Interviewer: We have two sequences, both numbered sequentially along the chain. The target is an NTF2 fold immunity protein domain-containing protein from Spartinivicinus, possibly just one domain of it: MLQLGPNLIQFQAAKELSEHCPAAKEIQQELVNINQQTGIKWVFANGFWDQTKNKCSVIYHHSSEPVNEEYQLTVFAKQTENGWQVSHQLKQPN
The binder is a nanobody, and this is its starting sequence: EVQLVESGGGVVQPGGSLRLSCVASRISISRHIVAWYRQTPGNQRDWLATIISPENTFYADSVKGRFTVSRDNAKNTVYLQMNSLRPEDTALYYCRDFNTNYWGQGTLVTVSS

Folding the sequences together gives this model.
Amino acid sequence: MLQLGPNLIQFQAAKELSEHCPAAKEIQQELVNINQQTGIKWVFANGFWDQTKNKCSVIYHHSSEPVNEEYQLTVFAKQTENGWQVSHQLKQPN
Amino acid sequence: EVQLVESGGGVVQPGGSLRLSCVASRISISRHIVAWYRQTPGNQRDWLATIISPENTFYADSVKGRFTVSRDNAKNTVYLQMNSLRPEDTALYYCRDFNTNYWGQGTLVTVSS
């Protein structure tokens, strides 16, 4: 893992997700749902824990093949008064 | 306003073929992740096929080898070619732009036995 700021940690191995993200199960379940809805097998790239915002963000790639136009999928969970709010964002390559 | 519109549905005999179209307006879907789904009454929508690019297409096992997803960027359109249709393929078919999470309203396919 890598300290990026006072309350921001980066981790680069999928097995570190449950060590650093309190919402690891929620992130993993959202990924399973996305994979089922699209048929794409998104592969872990890295993750972030923001202690100030109580927010996990995990970045995935859709292929291990070299492709200049690959998408990144970010799945994130933010703590609310009703538990973890989970969402995702898709980023296109430039 | 942004719309996705499915078309090409209809009534066909078992073993027949149909080509569905998903046309986008007010947005470009030329590089988007677009998927096809179908739904029967009382059931959840089932994922069928996804296109990212001509080299990156994905299919559910139930349709693999019979259905082909493709794209024509000049027409801002994604297609679903359906061959060897069976009565169990009867459903309302939807396209979805995963990048924006817009859905079309659906096009009905009926395969009569």
């Amino acid at each position: 893992m890598l300290q990026l700021g006072p309350n921001l940690i980066q981790f680069q191995a999928a097995k570190e997700l449950s060590e650093h993200c309190p919402a690891a199960k929620e992130i993993q379940q959202e990924l399973v749902n996305i994979n089922q809805q699209t048929g794409i097998k998104w592969v872990f790239a890295n993750g972030f824990w923001d202690q100030t915002k109580n927010k996990c963000s995990v970045i995935y790639h859709h292929s291990s093949e070299p492709v200049n136009e690959e998408y990144q999928l970010t799945v994130f969970a933010k703590q609310t008064e009703n538990g973890w709010q989970v969402s995702h964002q898709l980023k296109q390559p430039n | 306003e942004v719309q996705l519109v499915e078309s090409g549905g209809g009534v066909v005999q078992p073993g027949g073929s149909l080509r569905l179209s998903c046309v986008a307006s007010r947005i470009s879907i030329s590089r988007h992740i677009v998927a096809w789904y179908r739904q029967t009454p009382g059931n959840q929508r089932d994922w069928l096929a996804t296109i990212i690019s001509p080299e990156n297409t994905f299919y559910a096992d139930s349709v693999k080898g019979r259905f082909t997803v493709s794209r024509d960027n000049a027409k801002n359109t994604v297609y679903l070619q359906m061959n060897s249709l069976r009565p169990e393929d009867t459903a309302l078919y939807y396209c979805r732009d995963f990048n924006t999470n817009y859905w079309g309203q659906g096009t009905l396919v009926t395969v009569s036995s």
Where does the nanobody sit?

Designer: On a patch with a greasy floor and a polar rim. The target's Ile34, Ile40, Trp42, Tyr71 and Leu90 offer hydrophobic and aromatic surface. Around them lie Gln37, Thr38, His62, Ser64, Glu69, His88 and the loop from Gln92 to Asn94. All three of the binder's CDR loops take part, and framework residues Tyr37 and Trp47 help at the Gln37 to Gly39 stretch.

Interviewer: How solid is that picture?

Designer: The structures are computed, and so is every effect on binding I describe; none of it was measured at the bench. Whether any of these designs really binds is unknown.

Interviewer: Then start in CDR2. How would binding shift if the binder took on T50R?

Designer: In the starting design, which is our first working design, Thr50 hydrogen-bonds the backbone of the target's Thr38 and packs against Ile40. With T50R, binding is predicted to weaken by a large margin. The model can't place Arg50 with confidence, so there are no new contacts to read. My inference is that a long, charged side chain is too big for a spot that suits a small one. The working design stays as it is.

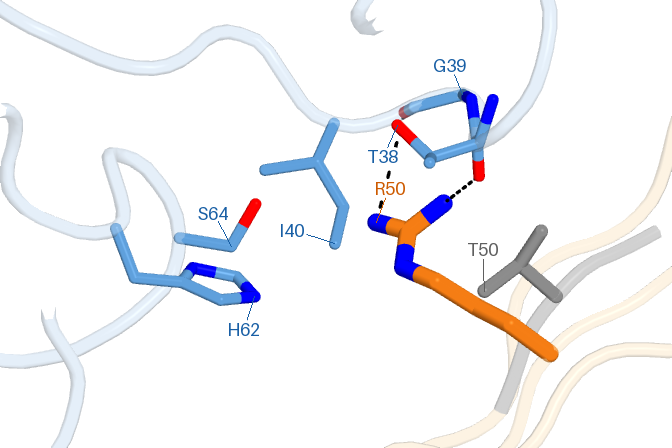
T50R in close-up, with the old side chain in gray, the new one in orange and the target's Thr38, Gly39, Ile40, His62 and Ser64 in blue. In every panel, a dashed line is a polar contact in that particular model; the text follows the consensus of the predictions, so the two can differ.

Interviewer: Over to CDR1. Should I prioritize R31Y when choosing which binders to make?

Designer: Arg31 does two things: its backbone hydrogen-bonds the target's Tyr71, and its side chain hydrogen-bonds the backbone of Pro93. As for R31Y, no, deprioritize it; predicted binding falls. Tyr31 keeps only a backbone hydrogen bond, now to Gln92. Tyrosine has no positive charge, and that may be what this polar edge misses. We keep Arg31.

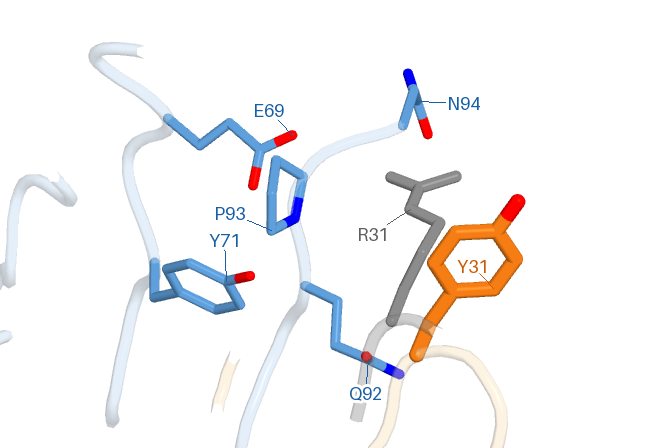
R31Y beside the target's Glu69, Tyr71, Gln92, Pro93 and Asn94.

Interviewer: Is R31I an upgrade over the working design?

Designer: The same two hydrogen bonds of Arg31 are at stake. It's a downgrade, and a large one by prediction. Ile31 has no confidently modelled position, so its contacts are unknown. A plausible reason is that a purely greasy side chain can't replace the polar bond to Pro93. Arg31 stays.

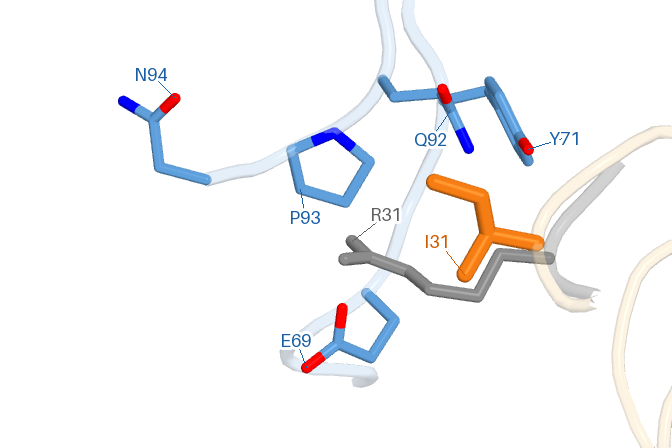
R31I, laid onto the earlier design's pose, near the target's Glu69, Tyr71, Gln92, Pro93 and Asn94.

Interviewer: And for R31V, which direction does binding go?

Designer: Again, Arg31 starts with its backbone bond to Tyr71 and its side-chain bond to the backbone of Pro93. The direction is downward: binding is predicted to deteriorate greatly. Val31 is placed this time, but it only rests against Gln92, and both hydrogen bonds are gone. That fits the same inference: a small hydrophobic residue is a poor match for a polar rim. Arg31 remains.

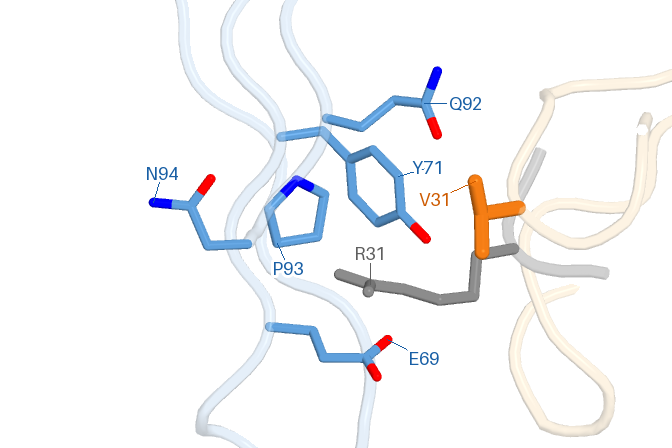
R31V with the target's Glu69, Tyr71, Gln92, Pro93 and Asn94.

Interviewer: Back to CDR2. What would I52M do to binding?

Designer: Ile52 packs on the target's Ile40, His62 and Tyr71. The mutation would probably strengthen binding, according to the model. Met52 touches the same three residues, so the contacts don't explain the gain. Methionine is longer and more flexible, and perhaps it fills the space better. I52M joins the working design.

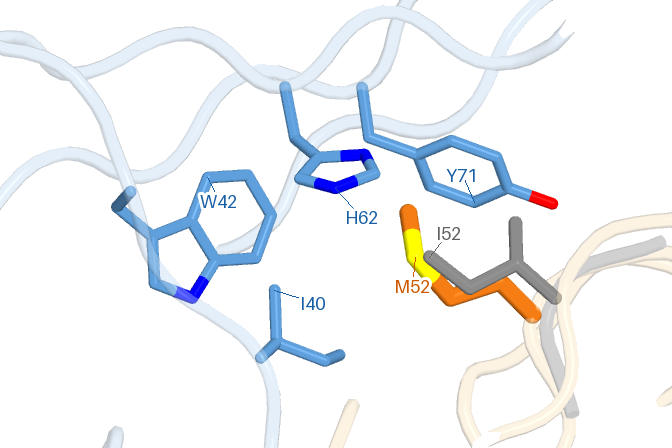
I52M against the target's Ile40, Trp42, His62 and Tyr71.

Interviewer: Would you prioritize T50A?

Designer: Thr50 is still the residue with the hydrogen bond to Thr38's backbone and the packing on Ile40. No, I'd put T50A low on the list; predicted binding falls a long way. Ala50 makes only faint contact with Thr38. Alanine has no hydroxyl to hydrogen-bond with, which probably accounts for at least part of the loss. Thr50 stays.

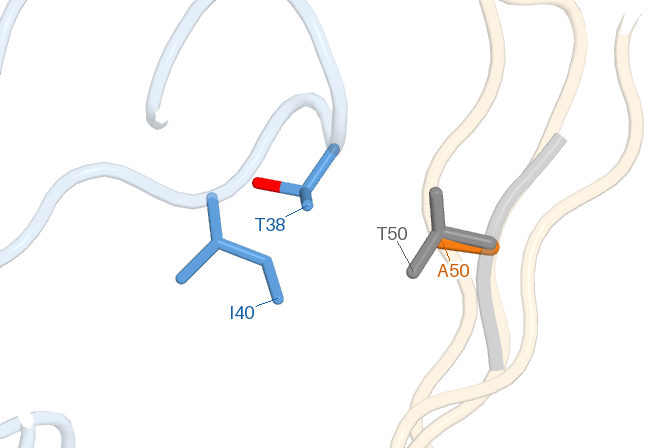
T50A next to the target's Thr38 and Ile40.

Interviewer: Is M52G an upgrade?

Designer: Met52 covers Ile40, His62 and Tyr71. Replacing it is a downgrade, with a large predicted loss. Gly52 just grazes Tyr71, and elsewhere the binder's Phe98 no longer packs on His88. Glycine has no side chain, so the likely reason is that the hydrophobic cover disappears. Met52 is kept.

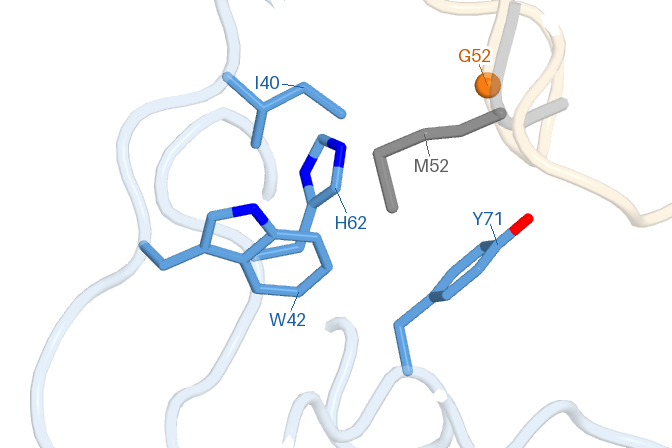
M52G over the target's Ile40, Trp42, His62 and Tyr71.

Interviewer: Next door, S53A. Which way does that move binding?

Designer: Ser53 does little on paper, with marginal contact to the target's Ser64, Glu69 and Tyr71. Even so, the predicted direction is downward. Ala53 actually gains a backbone hydrogen bond to Tyr71, while Phe98 stops packing on Leu90. The local contacts don't account for the drop; the change at Phe98 may contribute. Ser53 stays.

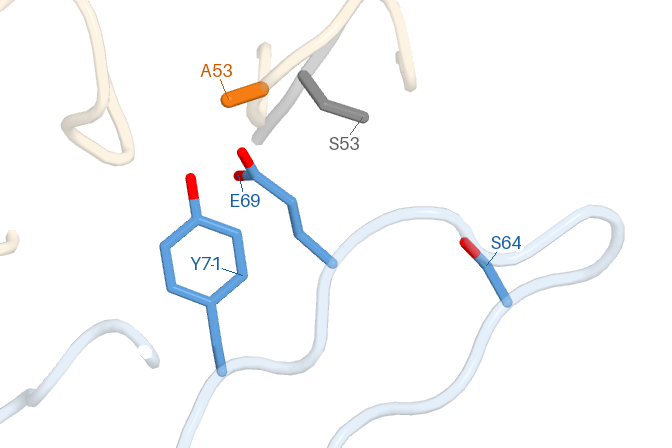
S53A near the target's Ser64, Glu69 and Tyr71.

Interviewer: That brings us to CDR3. How would F98W shift binding?

Designer: Phe98 packs on the target's Ile34, Thr38, His88 and Leu90. The mutation is predicted to strengthen binding. Trp98 keeps Ile34, Thr38 and His88, adds Gln37 and gives up Leu90. The binder's Asn101 also picks up a hydrogen bond to His88. A larger aromatic surface probably suits this mixed patch. F98W goes into the working design beside I52M.

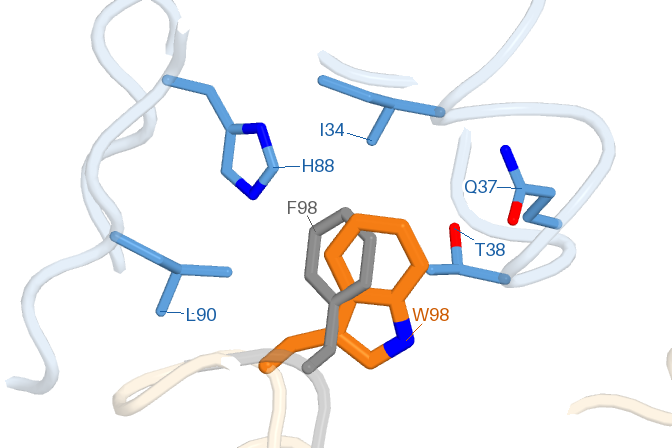
F98W among the target's Ile34, Gln37, Thr38, His88 and Leu90.

Interviewer: Now a pair, R96L with N101R. Worth prioritizing?

Designer: In the working design Arg96 has only weak contact with Gln37 and His88, while Asn101 hydrogen-bonds His88. Leave the pair aside; binding is expected to fall sharply. Leu96 has no steady contact with the target, Arg101 keeps the bond to His88, and Trp98 loses its packing there. Thr50 regains packing on Ile40, which evidently isn't enough. The disturbance around Trp98 may matter, but the two mutations can't be separated. Neither is kept.

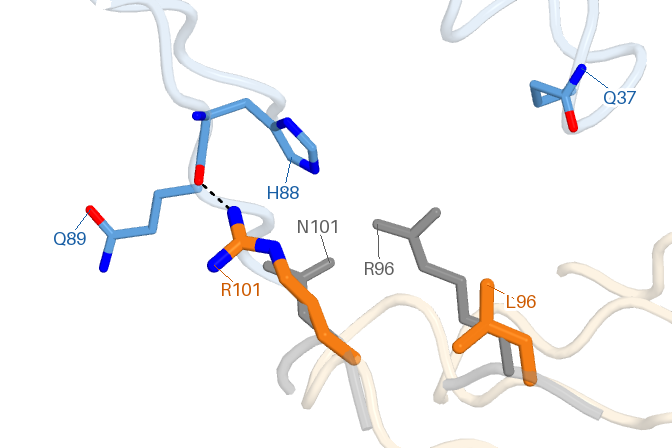
R96L and N101R around the target's Gln37, His88 and Gln89.

Interviewer: Another pair: W98F plus N99D. Is it an upgrade over the working design?

Designer: Trp98 packs on Ile34, Gln37, Thr38 and His88, and Asn99 hydrogen-bonds Gln92. Together the changes are a clear downgrade, with a large predicted loss. Phe98 holds Ile34 and Thr38 and returns to Leu90, but misses Gln37 and His88. Asp99 keeps the bond to Gln92 and packs on Leu90. Asn56 gains contact with Ser64, yet Asn101 loses its bond to His88 and Arg31 its bond to the backbone of Asn94. The smaller aromatic ring may be part of the reason; the share owed to N99D is open. Trp98 and Asn99 stay.

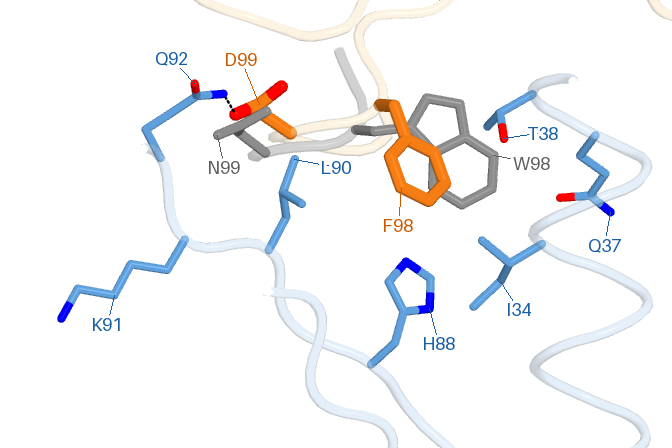
W98F and N99D near the target's Ile34, Gln37, Thr38, His88, Leu90, Lys91 and Gln92.

Interviewer: Position 50 again, with T50N. Which direction?

Designer: Thr50 now shows just its hydrogen bond to the backbone of Thr38. The direction is downward, and predicted binding deteriorates badly. Asn50 can't be placed with confidence. Asparagine is polar too, so polarity alone doesn't seem to be enough; threonine's particular size and shape probably count. Thr50 remains.

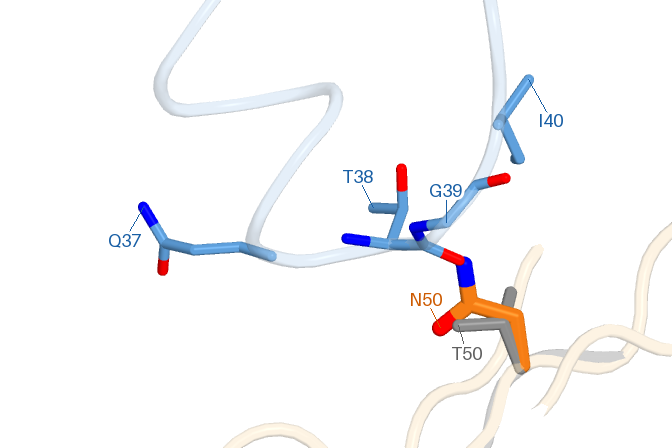
T50N, laid onto the earlier design's pose, by the target's Gln37, Thr38, Gly39 and Ile40.

Interviewer: What if the binder took on R31K and I33V together?

Designer: Arg31's backbone bonds Tyr71 and its side chain bonds the backbone of Asn94. Ile33 packs on Ile40, Trp42, Tyr71 and Leu90. The pair would probably strengthen binding, by the model's estimate. Lys31 keeps both hydrogen bonds, packs on Gln92 and forms a salt bridge with Glu69. Val33 retains only Tyr71 and Leu90. The new charge pairing is a likely contributor, but neither mutation was tried alone, so the credit is shared. Both enter the working design.

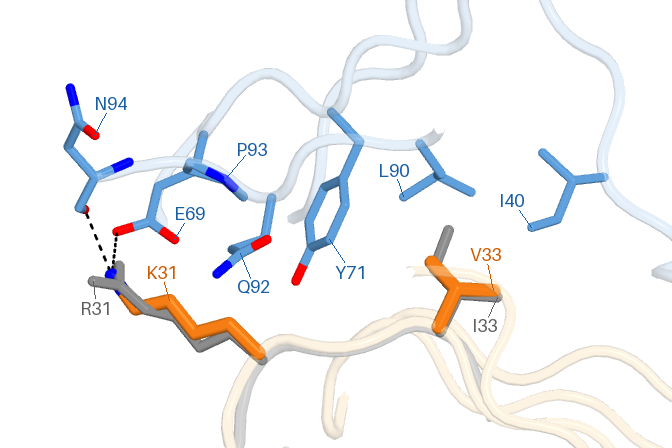
R31K and I33V with the target's Ile40, Glu69, Tyr71, Leu90, Gln92, Pro93 and Asn94.

Interviewer: Should N99W be a priority?

Designer: Asn99 is busy: its side chain hydrogen-bonds the backbone of Leu90, it bonds Gln92, and it packs on Leu90. No, N99W isn't a priority; binding is predicted to fall. Trp99 packs on Leu90, Lys91 and Gln92 but makes neither hydrogen bond. Extra bulk apparently doesn't repay the lost polar contacts. Asn99 stays.

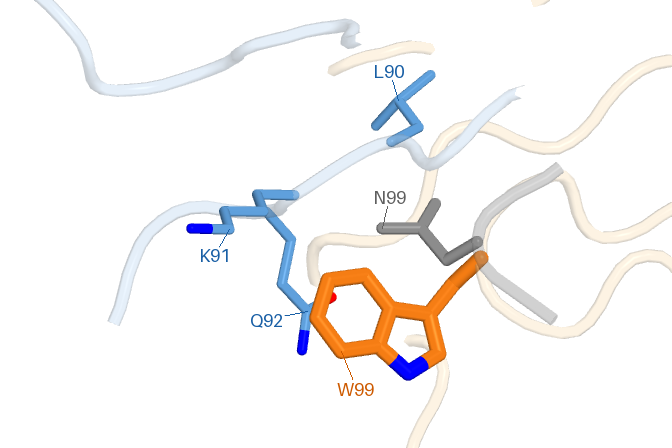
N99W beside the target's Leu90, Lys91 and Gln92.

Interviewer: And S53F combined with W98Y: upgrade or not?

Designer: Ser53 has slight contact with Ser64 and Glu65, and Trp98 packs on Ile34, Gln37, Thr38 and His88. It's a downgrade, with a large predicted drop, despite many new contacts. Phe53 packs on Glu69 and Tyr71 and adds a backbone bond to Tyr71. Tyr98 keeps Ile34, Thr38 and His88 and hydrogen-bonds Gln37. Further off, His32 bonds Gln92, Pro54 reaches Val67 and Phe58 reaches His62. Against that, Asn99 loses its bond to Gln92 and Asn101 its bond to His88. Those losses may outweigh the gains, but the pair doesn't show which mutation is to blame. Neither is carried forward.

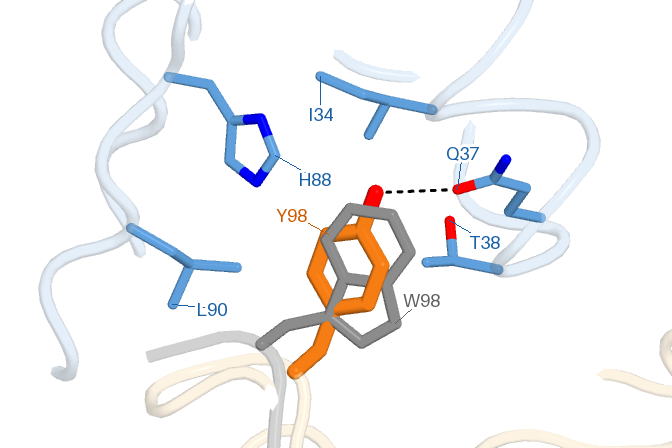
W98Y, from the design that also carries S53F, with the target's Ile34, Gln37, Thr38, His88 and Leu90.

Interviewer: Take W98F by itself, then. Which way does binding go?

Designer: Trp98 has the same four partners: Ile34, Gln37, Thr38 and His88. Downward: binding is predicted to weaken. Phe98 trades Gln37 for Leu90, and Asn101 loses its hydrogen bond to His88. This mirrors the earlier gain from F98W, and the smaller aromatic surface is again the plausible reason. Trp98 stays.

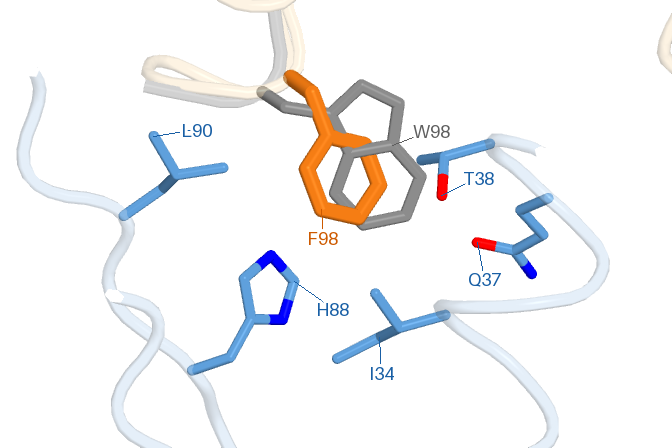
W98F among the target's Ile34, Gln37, Thr38, His88 and Leu90.

Interviewer: How would W98R change things?

Designer: It puts a charge where Trp98 packs on Ile34, Gln37, Thr38 and His88. Binding would likely weaken, and the modelled loss is large. Arg98 has no confident placement. Giving up the aromatic surface for a charged chain next to Ile34 is the probable problem. We hold on to Trp98.

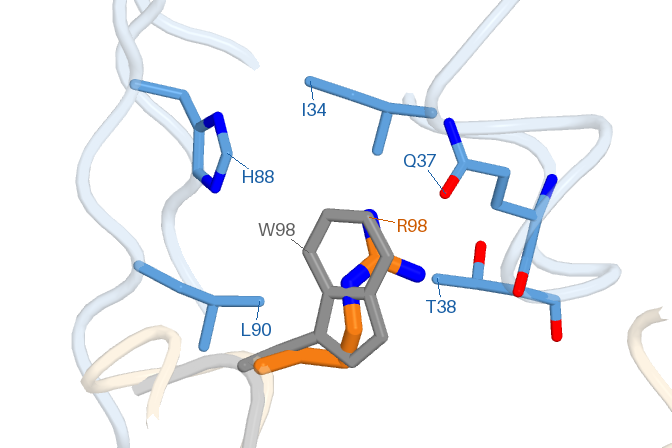
W98R, laid onto the earlier design's pose, near the target's Ile34, Gln37, Thr38, His88 and Leu90.

Interviewer: Would you prioritize W98Y without the change at position 53?

Designer: Trp98's packing on those same four residues is what's being traded. No, it belongs low on the list; predicted binding falls far. Tyr98 packs on Ile34, Thr38 and His88 and hydrogen-bonds Gln37, and Phe58 gains His62. But Met52 leaves Trp42, and Asn101 loses His88. So W98Y alone is enough for a large drop, probably because tyrosine offers less aromatic surface than tryptophan. Trp98 remains.

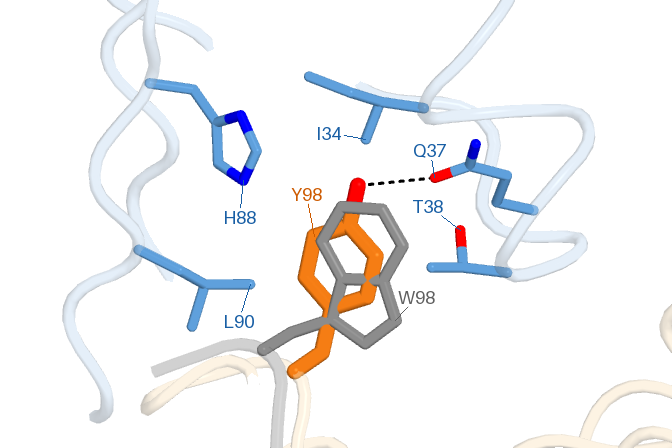
W98Y with the target's Ile34, Gln37, Thr38, His88 and Leu90.

Interviewer: Which design comes out best overall?

Designer: The one carrying R31K, I33V, I52M and F98W, with predicted binding far better than the start: EVQLVESGGGVVQPGGSLRLSCVASRISISKHVVAWYRQTPGNQRDWLATIMSPENTFYADSVKGRFTVSRDNAKNTVYLQMNSLRPEDTALYYCRDWNTNYWGQGTLVTVSS

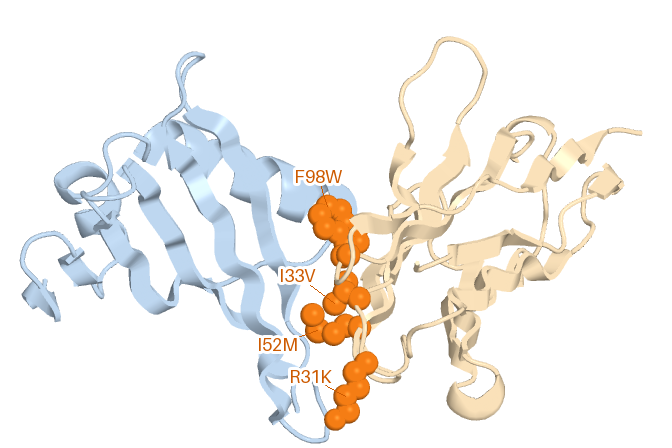
The whole complex, with the target in pale blue, the binder in pale orange and the side chains that differ from the start as orange spheres.

Interviewer: So what does this target want from a binder?

Designer: The predictions favor a large aromatic in the middle of CDR3. At position 98 tryptophan does best; phenylalanine is weaker, and tyrosine and arginine are much weaker. They also favor threonine at position 50, since arginine, alanine and asparagine all cost a great deal. At position 52 they want a flexible hydrophobic chain over Ile40, His62 and Tyr71: methionine beats isoleucine, and glycine fails badly.

Interviewer: And around the rim?

Designer: Position 31 favors a long, positively charged side chain near Glu69 and the Gln92 to Asn94 loop. Lysine looks best, though it was only tested along with I33V, so valine's own value at 33 is unsettled. Tyrosine is worse at 31, and isoleucine and valine much worse. At position 99, asparagine's hydrogen bonds look worth more than tryptophan's bulk; aspartate was never isolated. Serine at 53 is better kept than cut to alanine, for reasons the contacts don't show, and phenylalanine there wasn't tested alone. R96L and N101R failed only as a pair, so blame neither.

Interviewer: What should a designer avoid, then?

Designer: By these predictions, avoid greasy residues at 31, any of the tried swaps at 50, and anything smaller than tryptophan at 98. And don't judge a mutation by how many contacts it adds: several variants gained some and were still predicted to bind worse.